Interviewer: What chemical problem does this site on the DUF7716 domain-containing protein from Clostridium pose?

Designer: It mixes many acidic side chains with aromatic and aliphatic ones, so a partner must cover greasy surface without stranding charges. Ours is a 90-residue minibinder. All structures and changes in binding here are computed, with nothing measured.

Interviewer: The target sequence is: MLTKNKEYKFYQIINELRNIYLQDGSKKLYQDNNWCVYSQLDNVELKSNCYIDEYPEIDDTSFEEKSPSFIEERELQLIFRDELLQDVIVSTLSRKENASNEELLESIHYYDDNDTFLEL

The starting binder, our first template, is: SEEEEEEEERREIAKILKRQLVRSIKYLKVVIKKIEEVEDEEEEIELIIERSRLLKKIKKKIRDAKKYVSPENIRKLEEEVEEIEEAISQ

The two are predicted to dock like this:
């Protein structure tokens, strides 16, 4: 289970999502939502240090963003939203159930860059 | 029953899709606000590109969401997007 205020290697986040999908299916994967991946690095690799936290708050009038305090205090950047990662996990593993962490990372970056899924 | 489980599953999917769309539209408004305030020409170009990508993604997601989200909620989302598009073109 992904929790706030804990440092993860990105591959651990990928593994958690993979395990939920393979064990419990896409519905269960999407039910654990309302989170983002944050890091000091804007180009995350498998061993990059990451944190999980809530979405930034958005003022309904000014539309100014405010990151969670834990994230602001550490000057971390929002790298991925939950739905992007979940969509890639579902799309990729439905086509290639045994995709490696390297293949999932490649698929995540491809989708983030192109708005279309990488065919493995 | 199996029918009750399928109906609940569809309602859960609809809730998730609606929340994702509401969030995306809010973020589109954040990007639009940033475009209004930016001074750097290169940053402005990057933001305009992002605005275009977001708008395209939102419209596609609304179309895909029609299978699950009620026509009334779809109409509300479409109207909000149309208002944003109209504001941009002016």
């Amino acid at each position: 289970m992904l929790t706030k205020n804990k440092e993860y290697k990105f591959y651990q986040i990928i593994n958690e999502l993979r395990n939920i999908y393979l064990q419990d299916g896409s519905k269960k994967l999407y039910q654990d939502n309302n989170w983002c991946v944050y890091s000091q690095l804007d180009n995350v690799e498998l061993k990059s240090n990451c944190y999980i936290d809530e979405y930034p708050e958005i003022d309904d009038t000014s539309f100014e963003e405010k990151s969670p305090s834990f994230i602001e205090e550490r000057e971390l950047q929002l790298i991925f939203r939950d739905e992007l990662l979940q969509d890639v996990i579902v799309s990729t593993l439905s086509r290639k159930e045994n995709a490696s962490n390297e293949e999932l990372l490649e698929s995540i970056h491809y989708y983030d860059d192109n708005d279309t899924f990488l065919e493995l | 029953s199996e029918e009750e489980e399928e109906e609940e599953e569809r309602r859960e999917i609809a809730k998730i899709l609606k929340r994702q769309l509401v969030r995306s539209i809010k973020y589109l408004k954040v990007v639009i606000k940033k475009i209004e305030e930016v001074e750097d020409e290169e940053e402005e170009i990057e933001l305009i590109i992002e605005r275009s990508r977001l708008l395209k993604k939102i419209k596609k997601k609304i179309r895909d969401a029609k299978k699950y989200v009620s026509p009334e909620n779809i109409r509300k989302l479409e109207e909000e997007v149309e208002e944003i598009e109209e504001a941009i073109s002016q």

Should I prioritize Lys33Gly + Lys57Leu?

Designer: No, predicted binding falls sharply, and no reliable complex emerges. Binder Lys33 only grazes the target, but Lys57, on helix 2, forms a salt bridge with target Asp115. Leucine cannot replace that, and glycine may weaken helix 1.

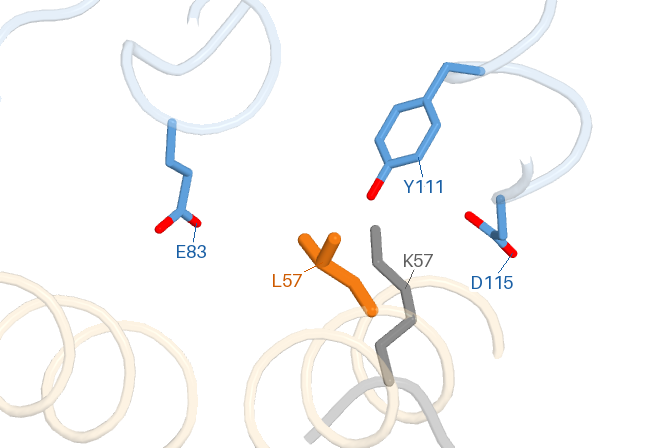
Lys57Leu near target Glu83, Tyr111 and Asp115, with the old side chain gray, the new orange and target residues blue. In every panel, a dashed line is a polar contact in that particular model; the discussion ignores those that don't recur across predictions.

Interviewer: Does Gln20Arg + Val30Leu + Lys34Ile compromise recognition?

Designer: Yes, severely in the prediction, which finds no dependable placement. On binder helix 1, Gln20 touches target Glu83, Val30 nestles against target Ile58, Phe63 and Glu65, and Lys34 pairs with that glutamate. Lost charge pairing or crowding could be responsible, but the substitutions cannot be judged separately.

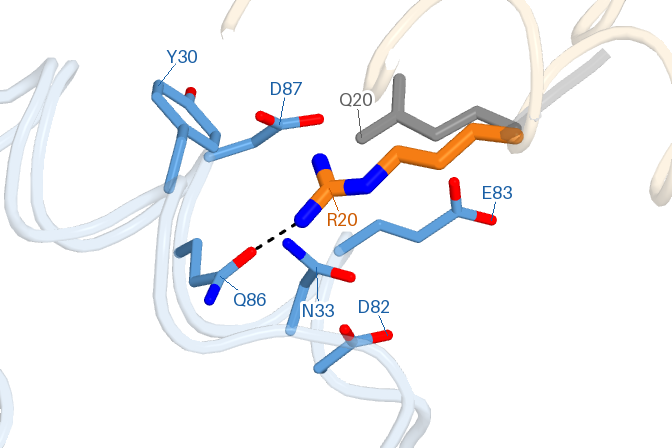
Gln20Arg near target Tyr30, Asp82, Glu83, Gln86 and Asp87.

Interviewer: What happens to binding with Tyr27Phe?

Designer: It likely goes down. The tyrosine rests against target Glu65, whereas phenylalanine meets target Tyr55, Pro56, Ile58 and Arg81. Perhaps the hydroxyl helps hold the ring beside the acid.

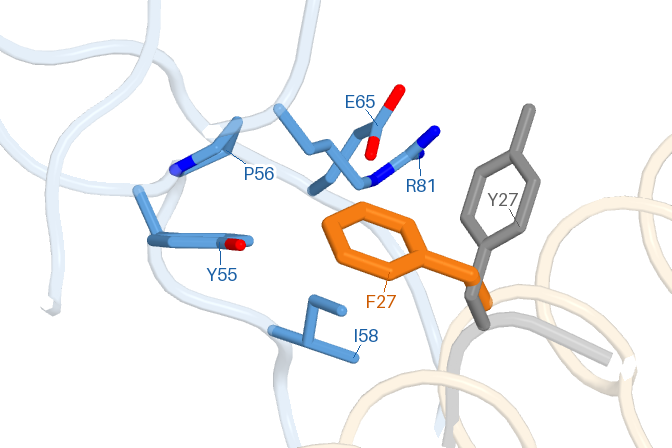
Tyr27Phe among target Tyr55, Pro56, Ile58, Glu65 and Arg81.

Interviewer: Does Gln20Leu favour binding or disfavour it?

Designer: The prediction strongly disfavours it, and the binding pose becomes uncertain. Glutamine offers a polar amide beside target Glu83, and hydrocarbon is presumably a poor neighbour for that carboxylate.

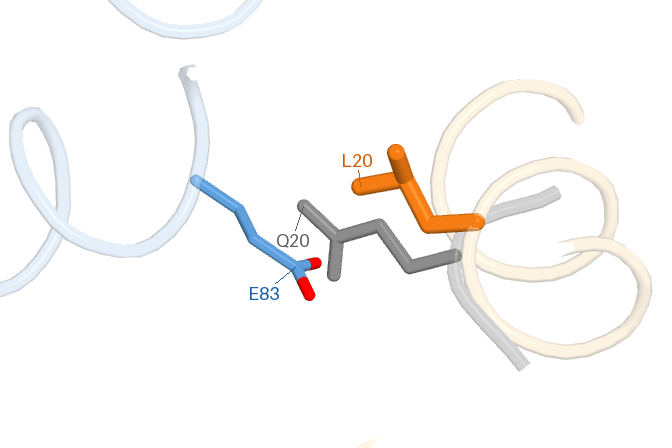
Gln20Leu beside target Glu83.

Interviewer: Say what Ile16Val + Gln20Tyr + Lys26Ile does to the interaction.

Designer: It is predicted to loosen it greatly, leaving no credible arrangement. Together they shorten the side chain touching target Tyr30, put a bulky ring by target Glu83 and remove a salt bridge to target Asp60. Any could contribute.

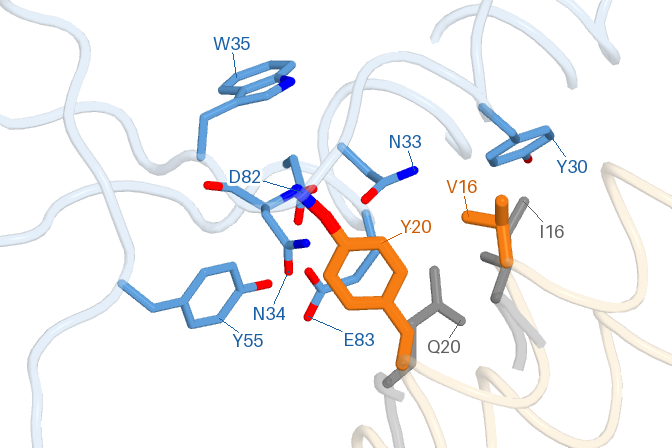
Gln20Tyr and Ile16Val near target Tyr30, Asn33, Asp82 and Glu83.

Interviewer: Does Tyr27Leu hurt binding?

Designer: Yes, it is expected to. Where tyrosine lies against target Glu65, leucine just brushes target Glu65 and Arg81. With phenylalanine also worse, both reach and hydroxyl may matter.

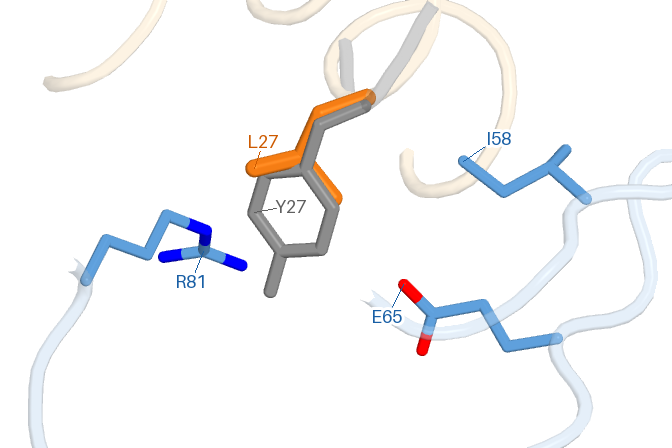
Tyr27Leu near target Ile58, Glu65 and Arg81.

Interviewer: Is Arg23Leu + Arg53Asn worth prioritizing?

Designer: No, modelled binding falls. Binder Arg23 hydrogen-bonds to target Asn34 and Tyr55, while Arg53 holds target Asp115 and the Asp112 backbone. The variant docks differently, with Leu23 against target Tyr55, Pro56, Ile58 and Glu65, and Asn53 skimming target Asp60. Losing those polar anchors may let it shift.

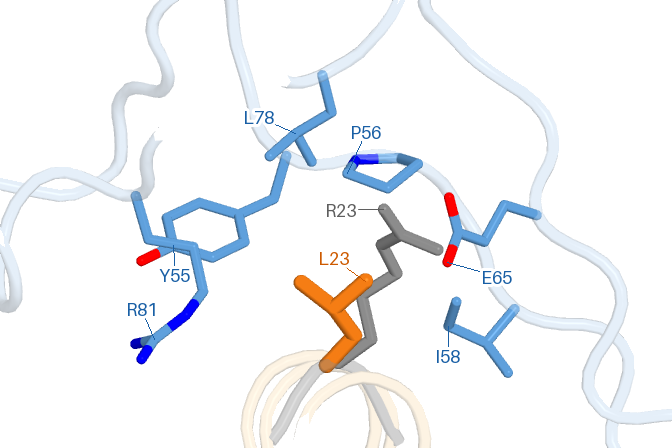
Arg23Leu near target Tyr55, Pro56, Ile58 and Glu65, with the old binder laid onto the new pose.

Interviewer: Is recognition compromised by Lys26His + Val30Ile + Lys61Gln?

Designer: Yes, heavily, and the predicted placement is unreliable. The binder loses lysines at target Asp60 and near target Glu83, and gains bulk against target Ile58 and Phe63. Their separate effects are unknown.

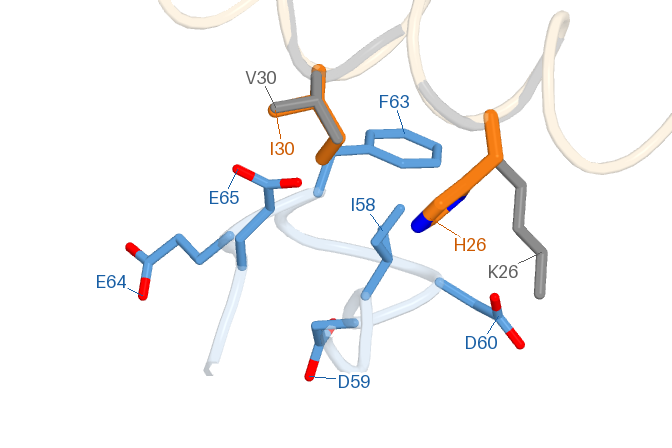
Val30Ile and Lys26His near target Ile58, Asp60, Phe63 and Glu65, laid onto the template's pose.

Interviewer: How does binding fare with Glu9Asp + Lys26Tyr + Lys34Glu?

Designer: It likely drops a long way, with no settled pose. The acid by target Lys27 shortens, and the bridges to target Asp60 and Glu65 go. Binder Glu34 would face Glu65, so repulsion is plausible.

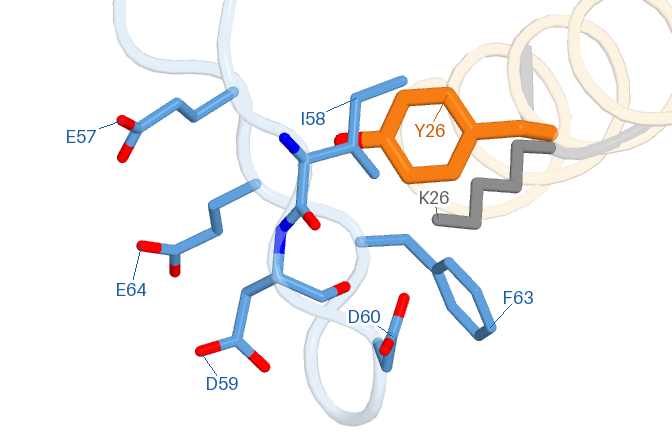
Lys26Tyr near target Ile58, Asp60 and Phe63, laid onto the template's pose.

Interviewer: Is Lys29Glu + Lys34Arg favourable or unfavourable?

Designer: Very unfavourable in the prediction, which yields no trustworthy complex. Binder Lys29 lies along target Phe63, and glutamate brings negative charge toward an acidic region. Arginine keeps the charge facing target Glu65 but alters the shape, so either could be at fault.

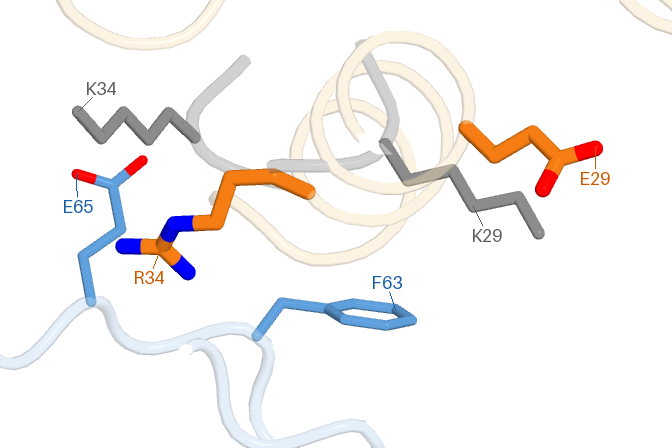
Lys29Glu and Lys34Arg near target Phe63 and Glu65.

Interviewer: Tell me what Glu9Tyr + Arg19Thr + Val30Phe does.

Designer: The modelled interaction loosens drastically, and docking is uncertain. The binder gives up its acid near target Lys27 and the arginine hydrogen-bonding to target Asn33. Phenylalanine may also overfill the valine's space by target Ile58 and Phe63.

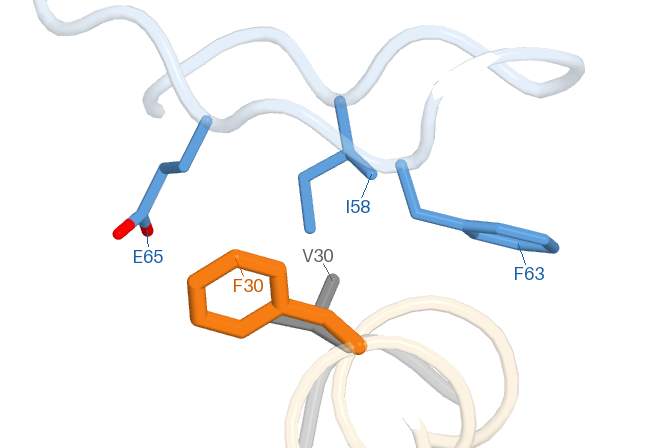
Val30Phe near target Ile58, Phe63 and Glu65.

Interviewer: Does binding suffer with Glu9Leu + Lys34Glu + Lys61His?

Designer: Yes, badly by prediction, with no convincing pose. Again an acid replaces the partner of target Glu65, while charges near target Lys27 and Glu83 disappear. The reversal is suspect, though not isolated.

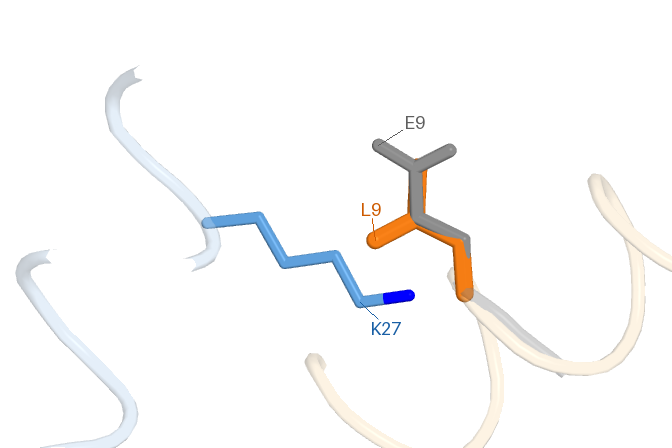
Glu9Leu beside target Lys27, laid onto the template's pose.

Interviewer: Should I prioritize Lys26Leu?

Designer: There is no particular reason to, as predicted binding is about unchanged. The bridge to target Asp60 gives way to contact with target Ile58 and Phe63, apparently an even trade. The starting design remains the template.

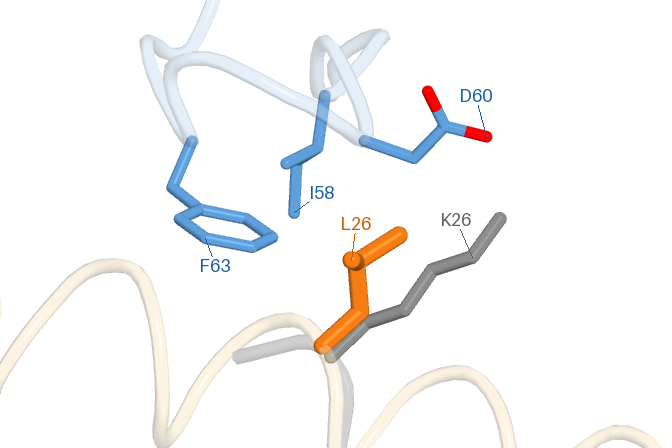
Lys26Leu near target Ile58, Asp60 and Phe63.

Interviewer: Does Glu5Tyr + Gln20Arg + Lys56Arg compromise recognition?

Designer: No, predicted recognition improves, and this becomes the template. Where glutamine just touches target Glu83, Arg20 forms salt bridges with target Glu83 and Asp87 and leans on target Tyr30. Binder Lys61 also gains a bridge to Glu83. Binder positions 5 and 56 make no lasting contact before or after, so Arg20 is the likeliest cause, though unproven.

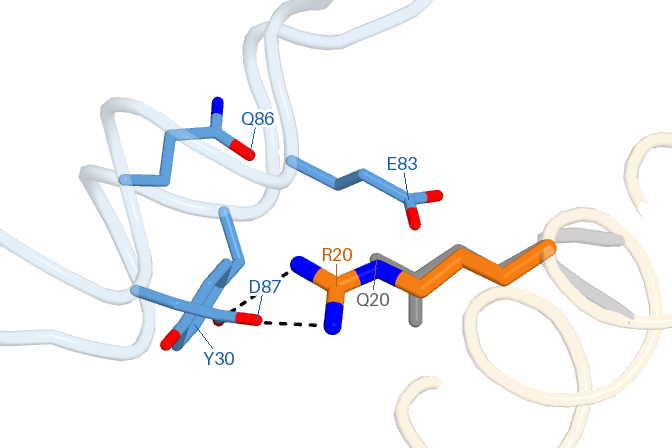
Gln20Arg among target Tyr30, Glu83, Gln86 and Asp87.

Interviewer: What happens to binding with the reversion Tyr5Glu?

Designer: It likely stays put. Neither side chain engages the target steadily, suggesting the tyrosine contributes little to the preceding gain. The template keeps Tyr5.

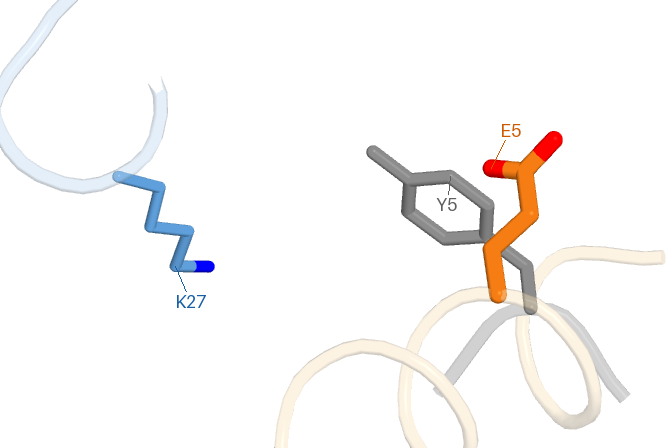
Tyr5Glu with target Lys27.

Interviewer: Does Glu9Asp alone favour or disfavour binding?

Designer: Neither, the prediction suggests. Aspartate keeps contact with target Lys27 and adds a salt bridge, perhaps too exposed to water to matter. Glu9 stays.

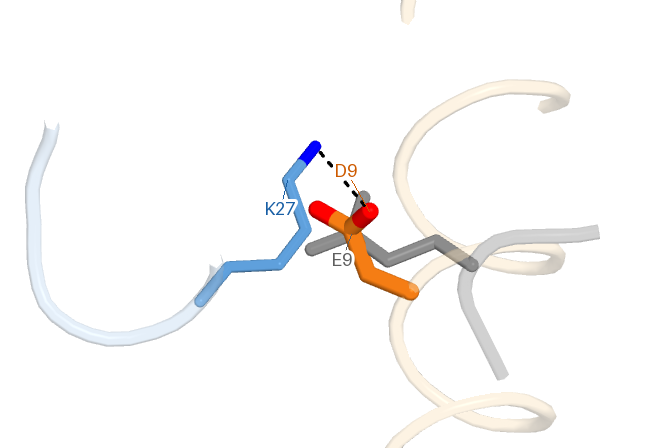
Glu9Asp beside target Lys27.

Interviewer: Say what Glu9Gln + Arg20Lys + Lys34Gln does to the interaction.

Designer: It loosens the computed interaction. Binder Gln9 only grazes target Lys27 and Gln31. Lys20 still touches target Glu83 but lacks arginine's salt bridges, and Gln34 lets go of target Glu65. Binder Lys26 also slips off target Ile58. The lost charge pairs probably add up.

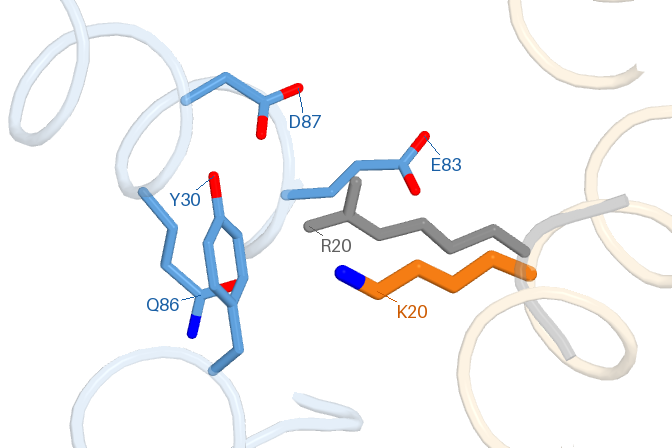
Arg20Lys near target Tyr30, Glu83, Gln86 and Asp87.

Interviewer: Does Arg23Tyr hurt binding?

Designer: No, it is predicted to help, and it enters the template. Arginine hydrogen-bonds to target Asn34 and touches target Tyr55. Tyrosine lies against target Tyr55 and Ile58 and hydrogen-bonds to the target's Pro56 backbone, so it seems to suit a greasy patch with a polar edge. Meanwhile binder Arg20 switches its salt bridges from target Glu83 and Asp87 to Asp82.

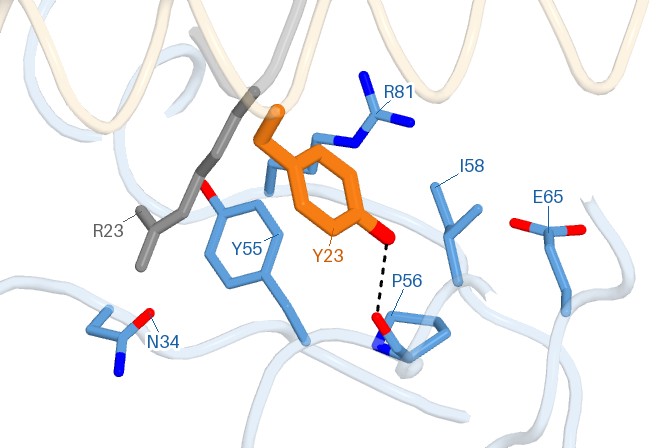
Arg23Tyr near target Asn34, Tyr55, Pro56 and Ile58.

Interviewer: Would you prioritize Ser24Asp + Lys29Met?

Designer: Yes, predicted binding rises, and both are kept. Binder Ser24 has no steady contact, whereas Asp24 pairs with target Arg81, despite the like charge of target Glu83 nearby. Met29 keeps lysine's contact with target Phe63 without the charge, and binder Tyr23 now reaches Arg81 too. Either substitution could supply the gain.

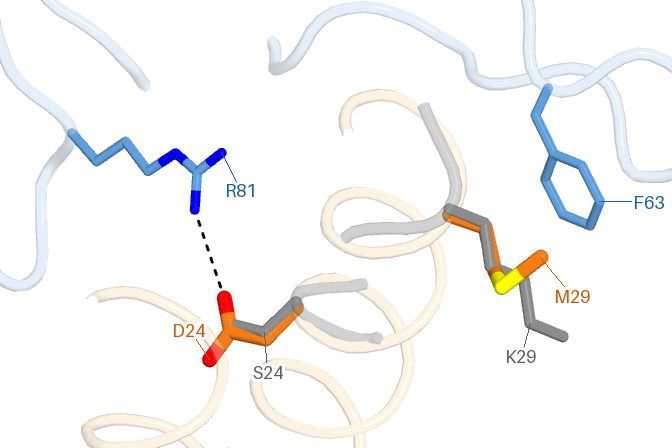
Lys29Met and Ser24Asp with target Phe63 and Arg81.

Interviewer: Which design is best overall?

Designer: That one, carrying Glu5Tyr + Gln20Arg + Arg23Tyr + Ser24Asp + Lys29Met + Lys56Arg. Its predicted binding is far better than the start's, with a confidently modelled interface.

Its sequence is: SEEEYEEEERREIAKILKRRLVYDIKYLMVVIKKIEEVEDEEEEIELIIERSRLLRKIKKKIRDAKKYVSPENIRKLEEEVEEIEEAISQ

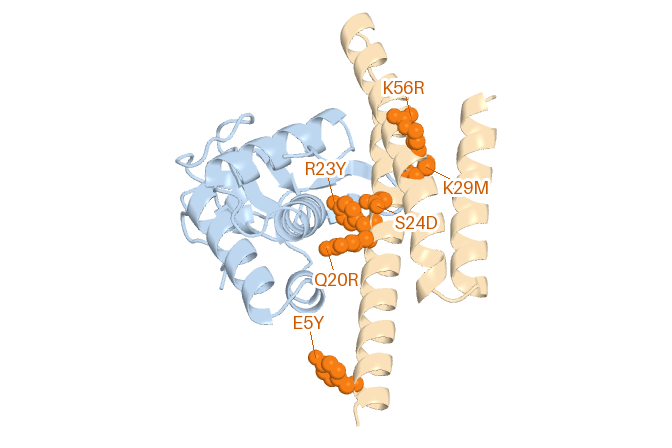
The final complex, with the target pale blue, the binder pale orange and the substituted side chains as orange spheres.

Interviewer: So what does this target want from a binder?

Designer: The predictions favour a helix that covers target Tyr55, Ile58 and Phe63, using tyrosines at binder positions 23 and 27, a compact valine at 30 and methionine at 29. Tyr23 and Tyr27 have the clearest support, from single substitutions.

Around that core, they favour positive binder residues facing target acids: Arg20 at Asp82, Lys34 at Glu65, Lys61 at Glu83, and Arg53 and Lys57 at Asp115. Binder acids fit opposite target bases, Asp24 at Arg81 and Glu9 at Lys27, while binder Arg19 hydrogen-bonds to target Asn33. Binder position 26 accepts lysine or leucine, and position 5 seems indifferent.

They argue against leucine at binder position 20, and phenylalanine or leucine at 27. Enlarging Val30 or replacing Lys34 also looks risky, although those substitutions only ever appear alongside others.